# A helical minibinder on a bacterial Rieske domain

The target was a bacterial Rieske domain-containing protein: MAKWHRTVPVDSFQRAASVQCGKRRIALFKLEDGVYAIDDVCSHEFSLLSEGEVWEGEVYCVKHGSRFDIRTGKVLSLPATKDVRTYEVKVEDGYVYVRC

The starting design was a 93-residue minibinder: GRVTRRRSRRAIERIEDPITAREIRRLRRLLRRLRRQFRRASGLPREIRERIAAHLEWAEHFLERAAARPASQPLEMPPFVRRALIELVRLLQ

This is the structural model for those sequences.
Amino acid sequence: MAKWHRTVPVDSFQRAASVQCGKRRIALFKLEDGVYAIDDVCSHEFSLLSEGEVWEGEVYCVKHGSRFDIRTGKVLSLPATKDVRTYEVKVEDGYVYVRC
Amino acid sequence: GRVTRRRSRRAIERIEDPITAREIRRLRRLLRRLRRQFRRASGLPREIRERIAAHLEWAEHFLERAAARPASQPLEMPPFVRRALIELVRLLQ
């Protein structure tokens, strides 16, 4: 029952945004090859990945420093031990759509 | 001690982009020392231990990537890595 939700204009953010898609809070990231969407809440502790540091396709959680691969959602470092979910993304008519 | 901490902090602050191979080697030696000091540390609050571990991971990851890059592809040190290095020196030296 996943559906496409229109979120924010693609021009409304430079690198990262936090959006709601159904009941899920989702982080959007602009990378060199497209827009990606992952869970915004870090898998270890409540912290927003959209507020994290981004470097070479990885996001660093601000609270405890766990790294996540933005494209795949894979956890890359402790203390987080679980991946975050990824979501399909498309950009149409100037808006970012997320399938959740 | 205190003199070593000030020297390490100043060396990190003086790194200009792009980071040089010499600076990468110096920072890798510093990180090995900081990791040893962390392993020997006891009695640190859990939150402090986690913060140190995260900063070590960030700095080690950056320097591993930097050391693997060809000299023809210069690399800038991200500000958060510089901050992590300074914080590690403050907390461990």
């Amino acid at each position: 029952m996943a559906k496409w939700h229109r979120t924010v204009p693609v021009d409304s953010f430079q690198r990262a945004a936090s959006v709601q898609c159904g009941k899920r809070r989702i982080a959007l990231f602009k990378l060199e090859d497209g827009v990606y969407a992952i869970d915004d809440v870090c898998s270890h502790e409540f912290s927003l990945l959209s507020e994290g540091e981004v470097w070479e396709g990885e996001v660093y959680c601000v609270k405890h420093g766990s790294r996540f691969d933005i494209r795949t959602g894979k956890v890359l470092s402790l203390p987080a031990t679980k991946d975050v979910r990824t979501y399909e993304v498309k950009v149409e008519d100037g808006y970012v759509y997320v399938r959740c | 001690g205190r003199v070593t901490r000030r020297r390490s902090r100043r060396a990190i602050e003086r790194i200009e982009d792009p980071i040089t191979a010499r600076e990468i080697r110096r920072l890798r030696r510093l990180l090995r020392r900081l990791r040893r000091q962390f392993r020997r540390a006891s009695g640190l609050p859990r939150e402090i231990r986690e913060r140190i571990a995260a900063h070590l991971e960030w700095a080690e990851h950056f320097l591993e990537r930097a050391a693997a890059r060809p000299a023809s592809q210069p690399l800038e040190m991200p500000p958060f890595v510089r901050r992590a290095l300074i914080e590690l020196v403050r907390l461990l030296q």

The site comprised the target's strand residues E53, W55, E58, Y60, C61, G65 and R67, with E56, H64, S77 and P79 in loops. The binder faced it mainly with helices 3 and 4 and the loop between them. All structures and outcomes here were predicted by computation, and none was checked by experiment. Each mutant was made from, and compared with, the best design so far, called the incumbent.

## The H64 loop and the aromatic patch

The first mutant was E50→F/F80→N. Binder E50 had hydrogen-bonded to and rested on target H64, while binder F80 lay against target E53, W55 and Y60. The mutant was predicted to bind far less strongly than the incumbent. No reliable bound arrangement emerged. A small amide would cover two aromatic rings poorly, although the two replacements could not be judged separately.

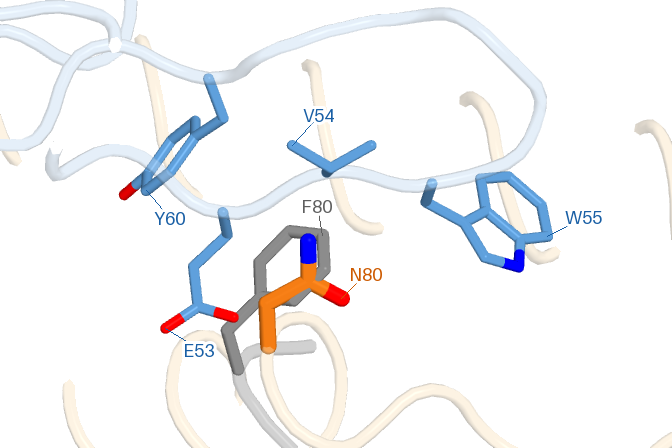
F80→N is shown with target E53, V54, W55 and Y60, with the old side chain gray, the new one orange and target residues blue. Only one of the repeated predictions is pictured each time, with dashes for its possible hydrogen bonds; the description keeps to bonds found in a majority of the models.

A54→V enlarged a binder residue that sat against target H64. Carrying it, the design was expected to bind about as well as the incumbent. The valine reached both H64 and G65 of the target, but hydrogen bonds from binder E50 to H64 and from binder W58 to the G65 backbone disappeared. Gain and loss may have cancelled.

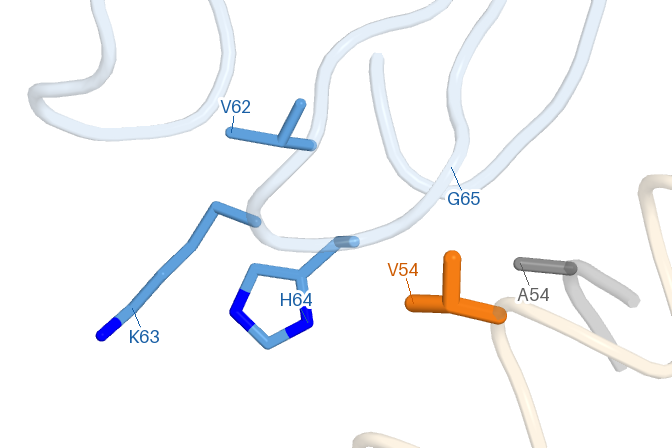
A54→V is shown with target V62, K63, H64 and G65.

E50→Q/F62→Y altered the binder's glutamate at target H64 and a phenylalanine that leaned on target W55. Modelled affinity hardly moved. Q50 only grazed H64, whereas Y62 still met W55, presumably because it kept the ring. Binder L75 also came against W55, and binder R69 lost its salt bridge to target E56.

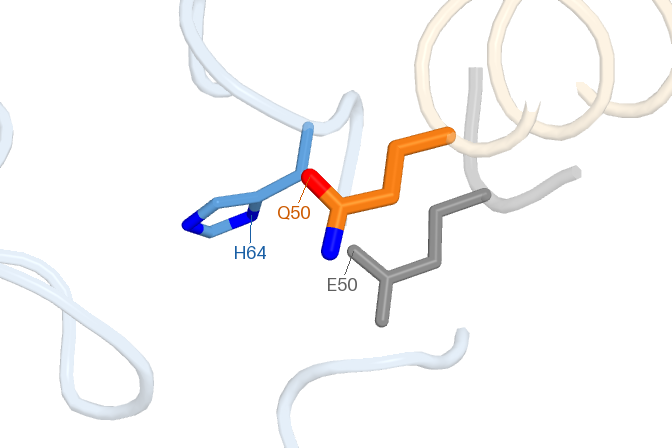
E50→Q is shown with target H64.

## The middle of helix 3

In E57→T/W58→L, the binder's glutamate had paired with target R67 and touched S77. Its tryptophan had covered target Y60 and G65 and hydrogen-bonded to the G65 backbone. The replacements made the binder less sticky in the prediction. T57 merely brushed S77 and L58 retained only Y60, though binder H61 gained a hydrogen bond to that tyrosine. Losing the charge, the broad indole ring or both could account for the decline.

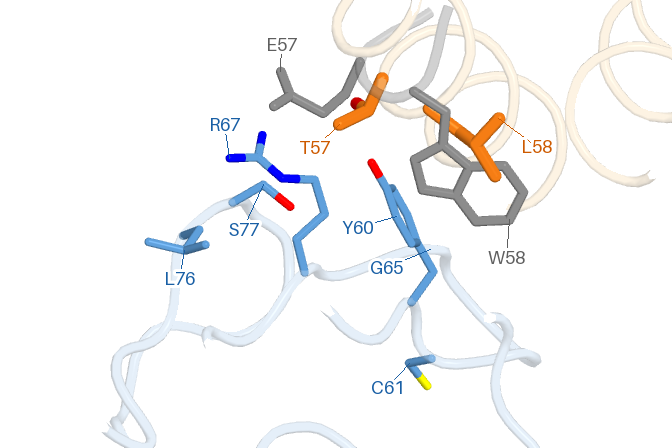
E57→T/W58→L is shown with target Y60, C61, G65, R67, L76 and S77.

F62→M/F80→Y replaced both binder phenylalanines that touched target W55, the latter also a neighbor of E53 and Y60. Computed binding worsened sharply. The mutant had no dependable placement on the target. Methionine lacks a flat face and tyrosine adds a hydroxyl that needs room and a partner, so either might have been responsible.

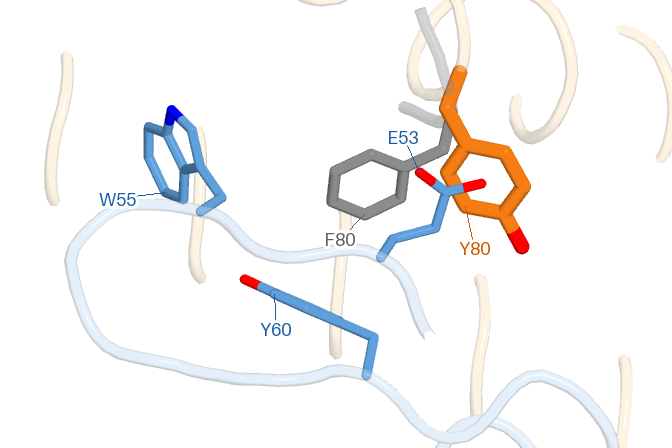
F80→Y, laid onto the earlier design's pose, is shown with target E53, W55 and Y60.

F62→K changed only the binder's ring at position 62, beside target W55. With lysine installed, the design was predicted to be a greatly inferior binder. Again no trustworthy complex formed. Despite the nearby target acids E56 and E58, a flexible, charged chain apparently could not stand in for a ring. The earlier tolerance of tyrosine fitted that reading.

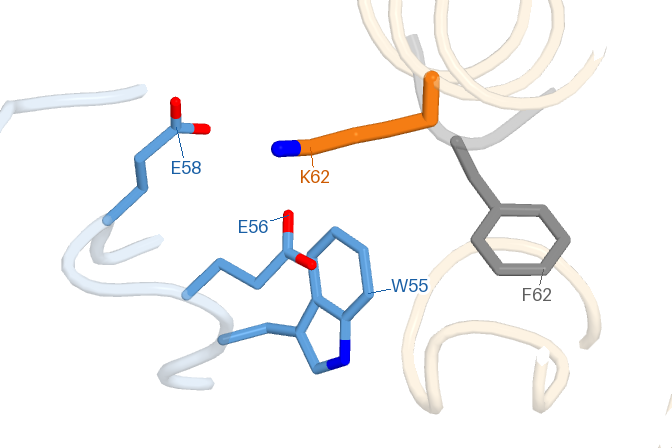
F62→K is shown with target W55, E56 and E58.

H55→R/R65→K paired a binder histidine that had no persistent target contact with an arginine that lay on target W55 and formed salt bridges to E56 and E58. This mutant was predicted to bind more strongly, and it became the incumbent. R55 just reached target V62, while K65 kept W55 and the bridge to E56. The contacts did not explain the gain. Added positive charge may have suited the acidic site, but neither replacement was tested alone.

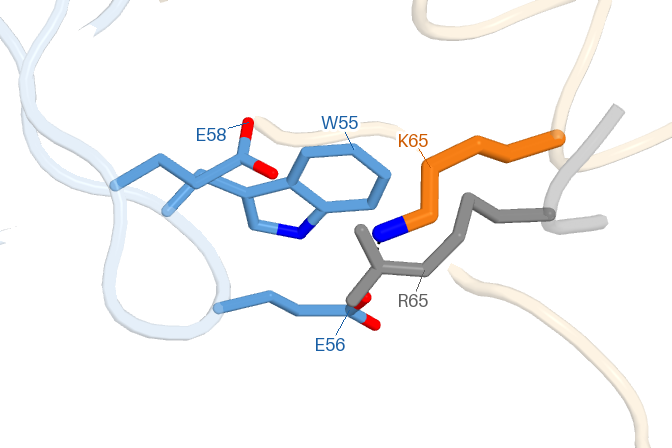
R65→K is shown with target W55, E56 and E58.

E57→D shortened the binder's acidic partner for target R67. The resulting design was probably a stronger binder, by the computation, and it took over as incumbent. D57 preserved the salt bridge, binder A54 settled against target G65, and binder K65 lost its bridge to target E56. The shorter side chain may have held the same charge pair with less flexibility, or let the helix seat more snugly.

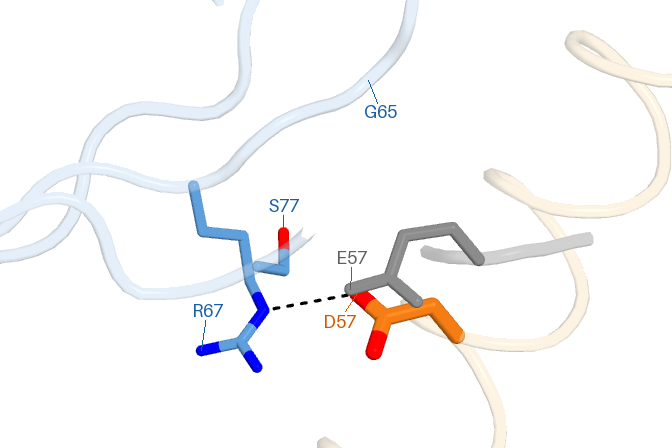
E57→D is shown with target G65, R67 and S77.

## Helix 4 and the contacts across from it

F80→T, made on a background that now held R55, D57 and K65, removed the binder's ring from target E53, W55 and Y60. Predicted affinity fell steeply. T80 hydrogen-bonded to E53 through both side chain and backbone and still touched Y60, but it left W55. Binder W58 shifted toward target W55 and R67, giving up its packing and hydrogen bond at G65, and binder E50 lost its bond to target H64. The phenylalanine thus seemed to supply a nonpolar cover that new hydrogen bonds could not replace, and to keep W58 in position.

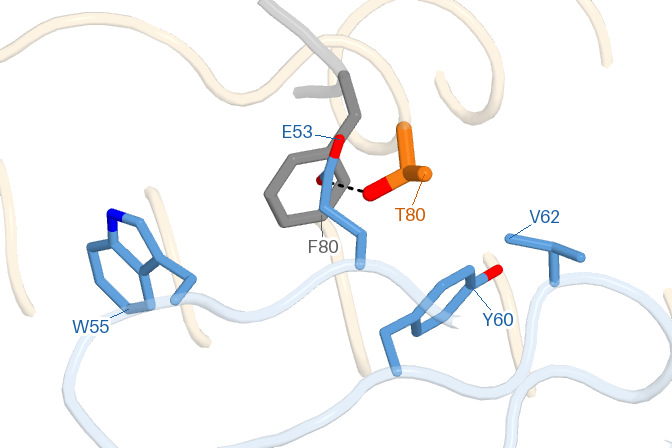
F80→T is shown with target E53, W55, Y60 and V62.

S42→T added a methyl group to a binder loop residue with no lasting target contact. In the model, the binder was no more or less sticky than before. The threonine also stayed clear of the target, which probably explained the indifference.

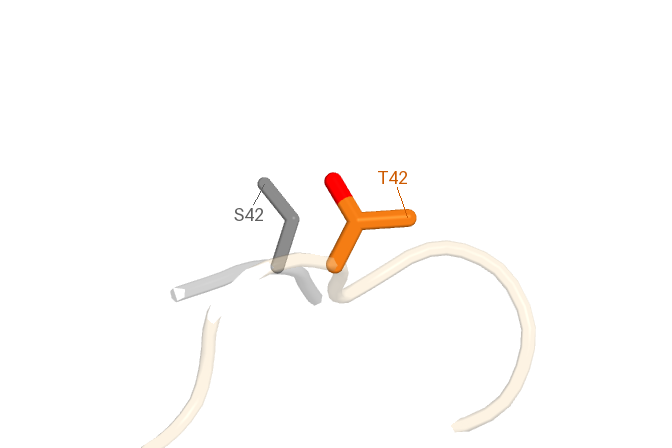
S42→T is shown, with no target residue near enough to draw.

A54→Y/R83→K replaced the binder's alanine against target G65 and its helix 4 arginine, which formed a salt bridge with target E53. The predicted verdict was much poorer binding. Y54 hydrogen-bonded to the backbone of target V62 and K63 and lay along K63, H64 and G65. However, K83 made no stable contact, binder D57 parted from target R67, and binder L75 left target W55. A large ring may have wedged the helix out of place where valine had fitted, although the lost E53 bridge could also have mattered.

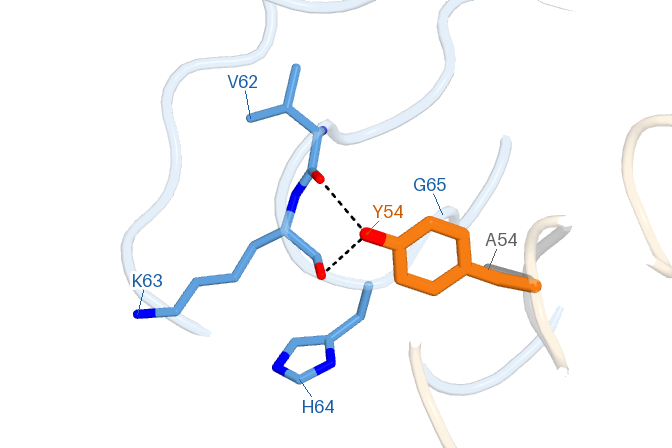
A54→Y is shown with target V62, K63, H64 and G65.

R7→E/W58→F reversed a charge on binder helix 1, away from the interface, and replaced the tryptophan spanning target Y60 and G65. The design was expected to be a far inferior binder. E7 made no contact, and F58 touched only Y60. Binder A54 moved from target G65 to H64, and the binder's D57 bridge and L75 contact were lost, though its K65 regained target E56. Phenylalanine has neither the indole's reach nor its NH donor, which made it the likelier cause, but an effect of the charge reversal was not excluded.

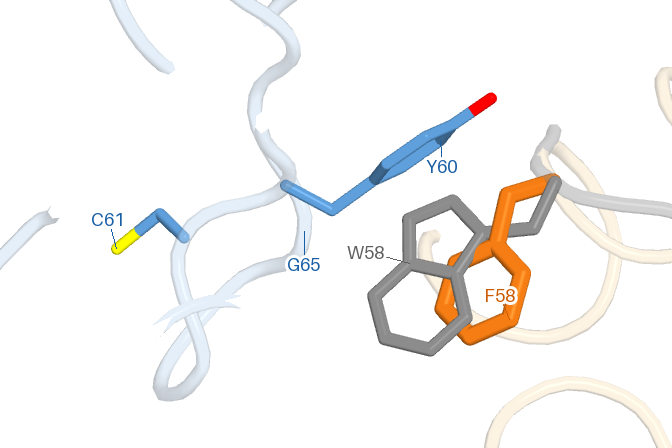
W58→F is shown with target Y60, C61 and G65.

L75→F/F80→S changed a binder loop leucine touching target W55, together with the phenylalanine on E53, W55 and Y60. This mutant was computed to bind much less strongly. F75 stayed on W55, while S80 behaved like the threonine, bonding to E53 and touching Y60 but leaving W55. Binder W58 again moved toward target W55 and R67 and lost its backbone hydrogen bond. Binder K65 regained target E56, but binder E50 lost its bond to H64 and D57 its bridge to R67. A ring at position 75 apparently could not make up for the one removed at 80.

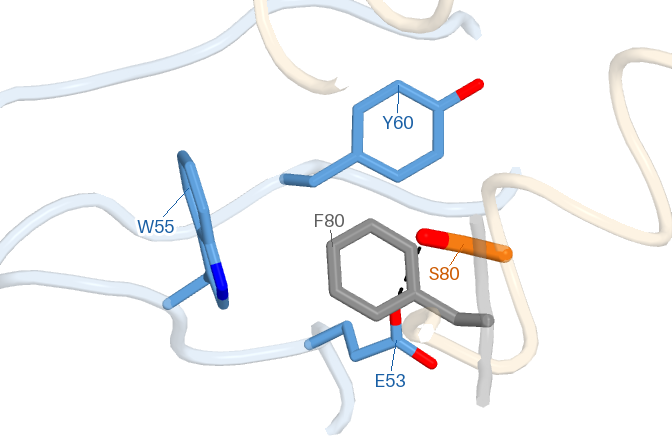
F80→S is shown with target E53, W55 and Y60.

W58→T/F80→I put branched side chains in place of both binder rings on target Y60, which had also covered G65 and W55 respectively. Carrying them, the design was predicted to be a far weaker binder. No credible docking remained. The two smaller residues probably left too little surface to cover the target's aromatic patch.

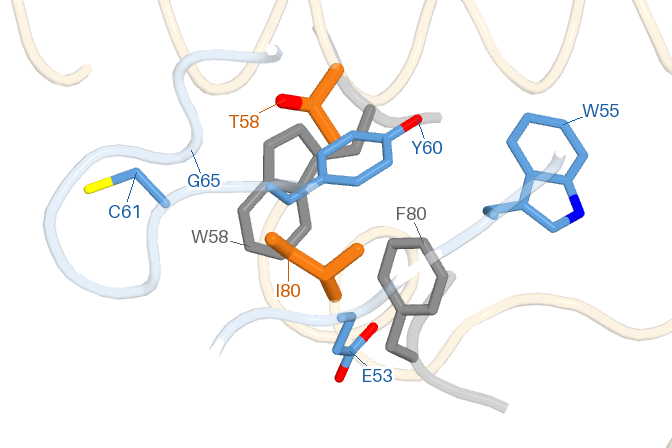
W58→T/F80→I is shown with target E53, W55, Y60, C61 and G65.

## The rim of the site

E50→I/E76→R replaced the binder's glutamate that bonded to and rested on target H64, along with a loop glutamate that had no regular contact. Modelled affinity rose, and the mutant became the incumbent. I50 lay against both H64 and P79 of the target, R76 skimmed target W55, and binder K65 lost a salt bridge it had been making to target E58. Isoleucine plausibly suited the histidine and proline rings, while shedding two acids may have eased repulsion from the target's glutamates. Neither replacement could be credited alone.

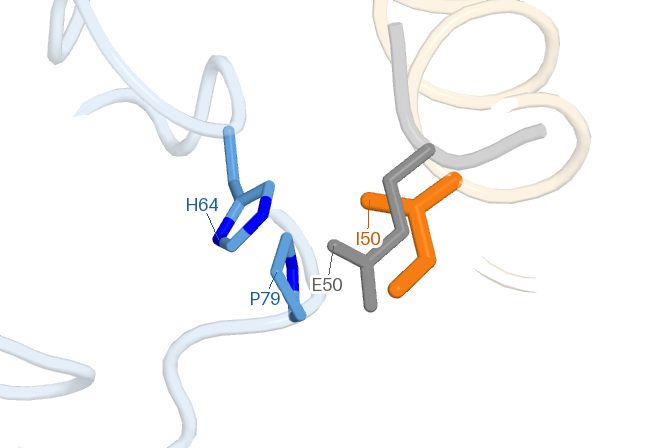
E50→I is shown with target H64 and P79.

E16→D/E47→D shortened two binder acids. E16 lay in a loop away from the target, whereas E47 now hydrogen-bonded to and leaned on target H64. The predicted hold on the target was essentially unchanged. D16 remained out of contact and D47 scarcely reached H64, suggesting that this peripheral hydrogen bond contributed little.

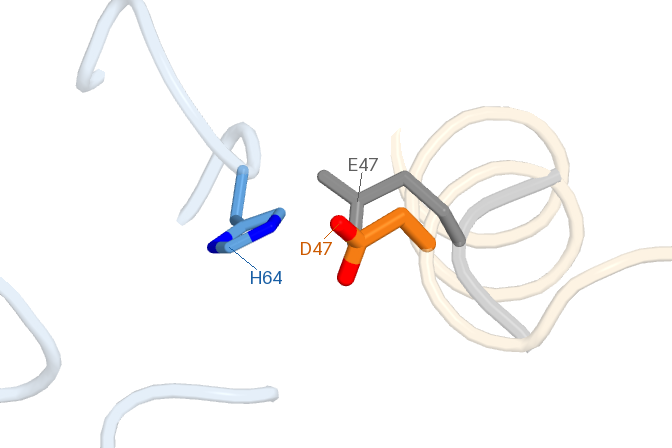
E47→D is shown with target H64.

K65→E/R69→F removed two positive charges from the binder, a lysine lying on target W55 and an arginine at the fringe of target E56. Computed binding deteriorated greatly. Neither new residue held a contact, and the binder shifted on the target. Its E47 lost the bond to target H64, its I50 left P79, and its A54 moved from G65 to H64. New contacts from binder R55 to the target V62 backbone and from binder W58 to target E53 did not compensate. Repulsion from target E56 and E58 was a likely cause, though the two replacements were not separated.

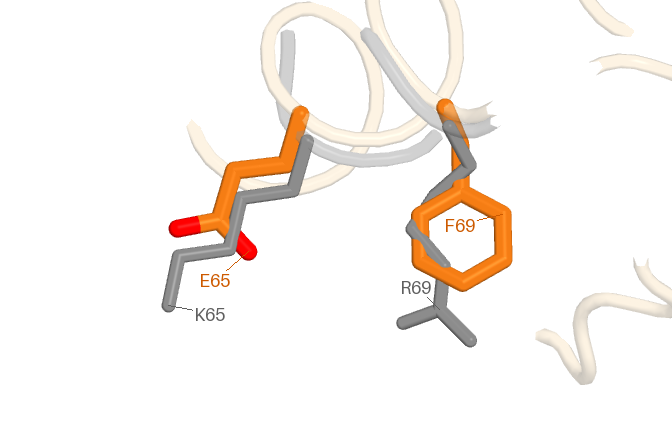
K65→E/R69→F is shown with the old binder laid onto the new pose and no target residue near enough to draw.

## What the target wants

The best design carried E50→I/H55→R/E57→D/R65→K/E76→R. Its interface was modelled with confidence, and it was predicted to bind far better than the starting design.

Its sequence was: GRVTRRRSRRAIERIEDPITAREIRRLRRLLRRLRRQFRRASGLPREIRIRIAARLDWAEHFLEKAAARPASQPLRMPPFVRRALIELVRLLQ

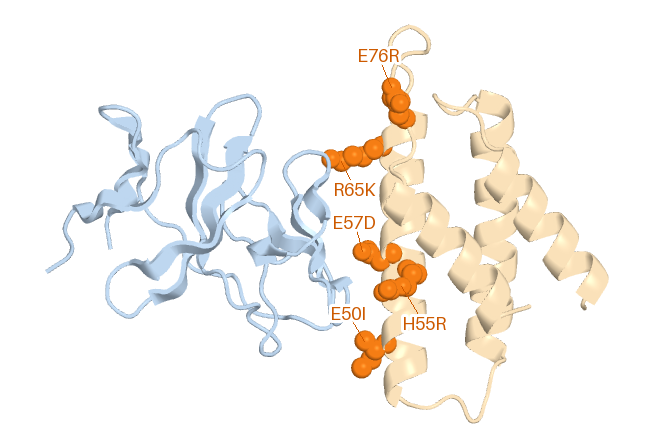
The final complex is shown with the target pale blue, the binder pale orange and side chains that differ from the start as orange spheres.

The predictions favored an aromatic core on the binder: F80 across target E53, W55 and Y60, phenylalanine or tyrosine at 62 against W55, and W58 spanning Y60 and G65. Single replacements supported positions 62 and 80, whereas W58 was only ever changed alongside another residue. Binder L75 and P78 completed the cover of W55.

Around that core, the predictions favored aspartate at binder 57 for target R67, a small residue at 54 against G65, and isoleucine at 50 on H64 and P79. The best design also kept binder H61 bonded to target E58 and R67, R83 paired with target E53, and positive charge at 65 and 69 near the acidic edge. Conservative changes at binder 16, 42 and 47 mattered little.

The changes to avoid, on these predictions, were small polar residues at binder 80 and lysine at 62. Shrinking W58, placing a bulky ring at 54 and making the 65 and 69 region more acidic were also disfavored, though each was seen only in combination with another replacement.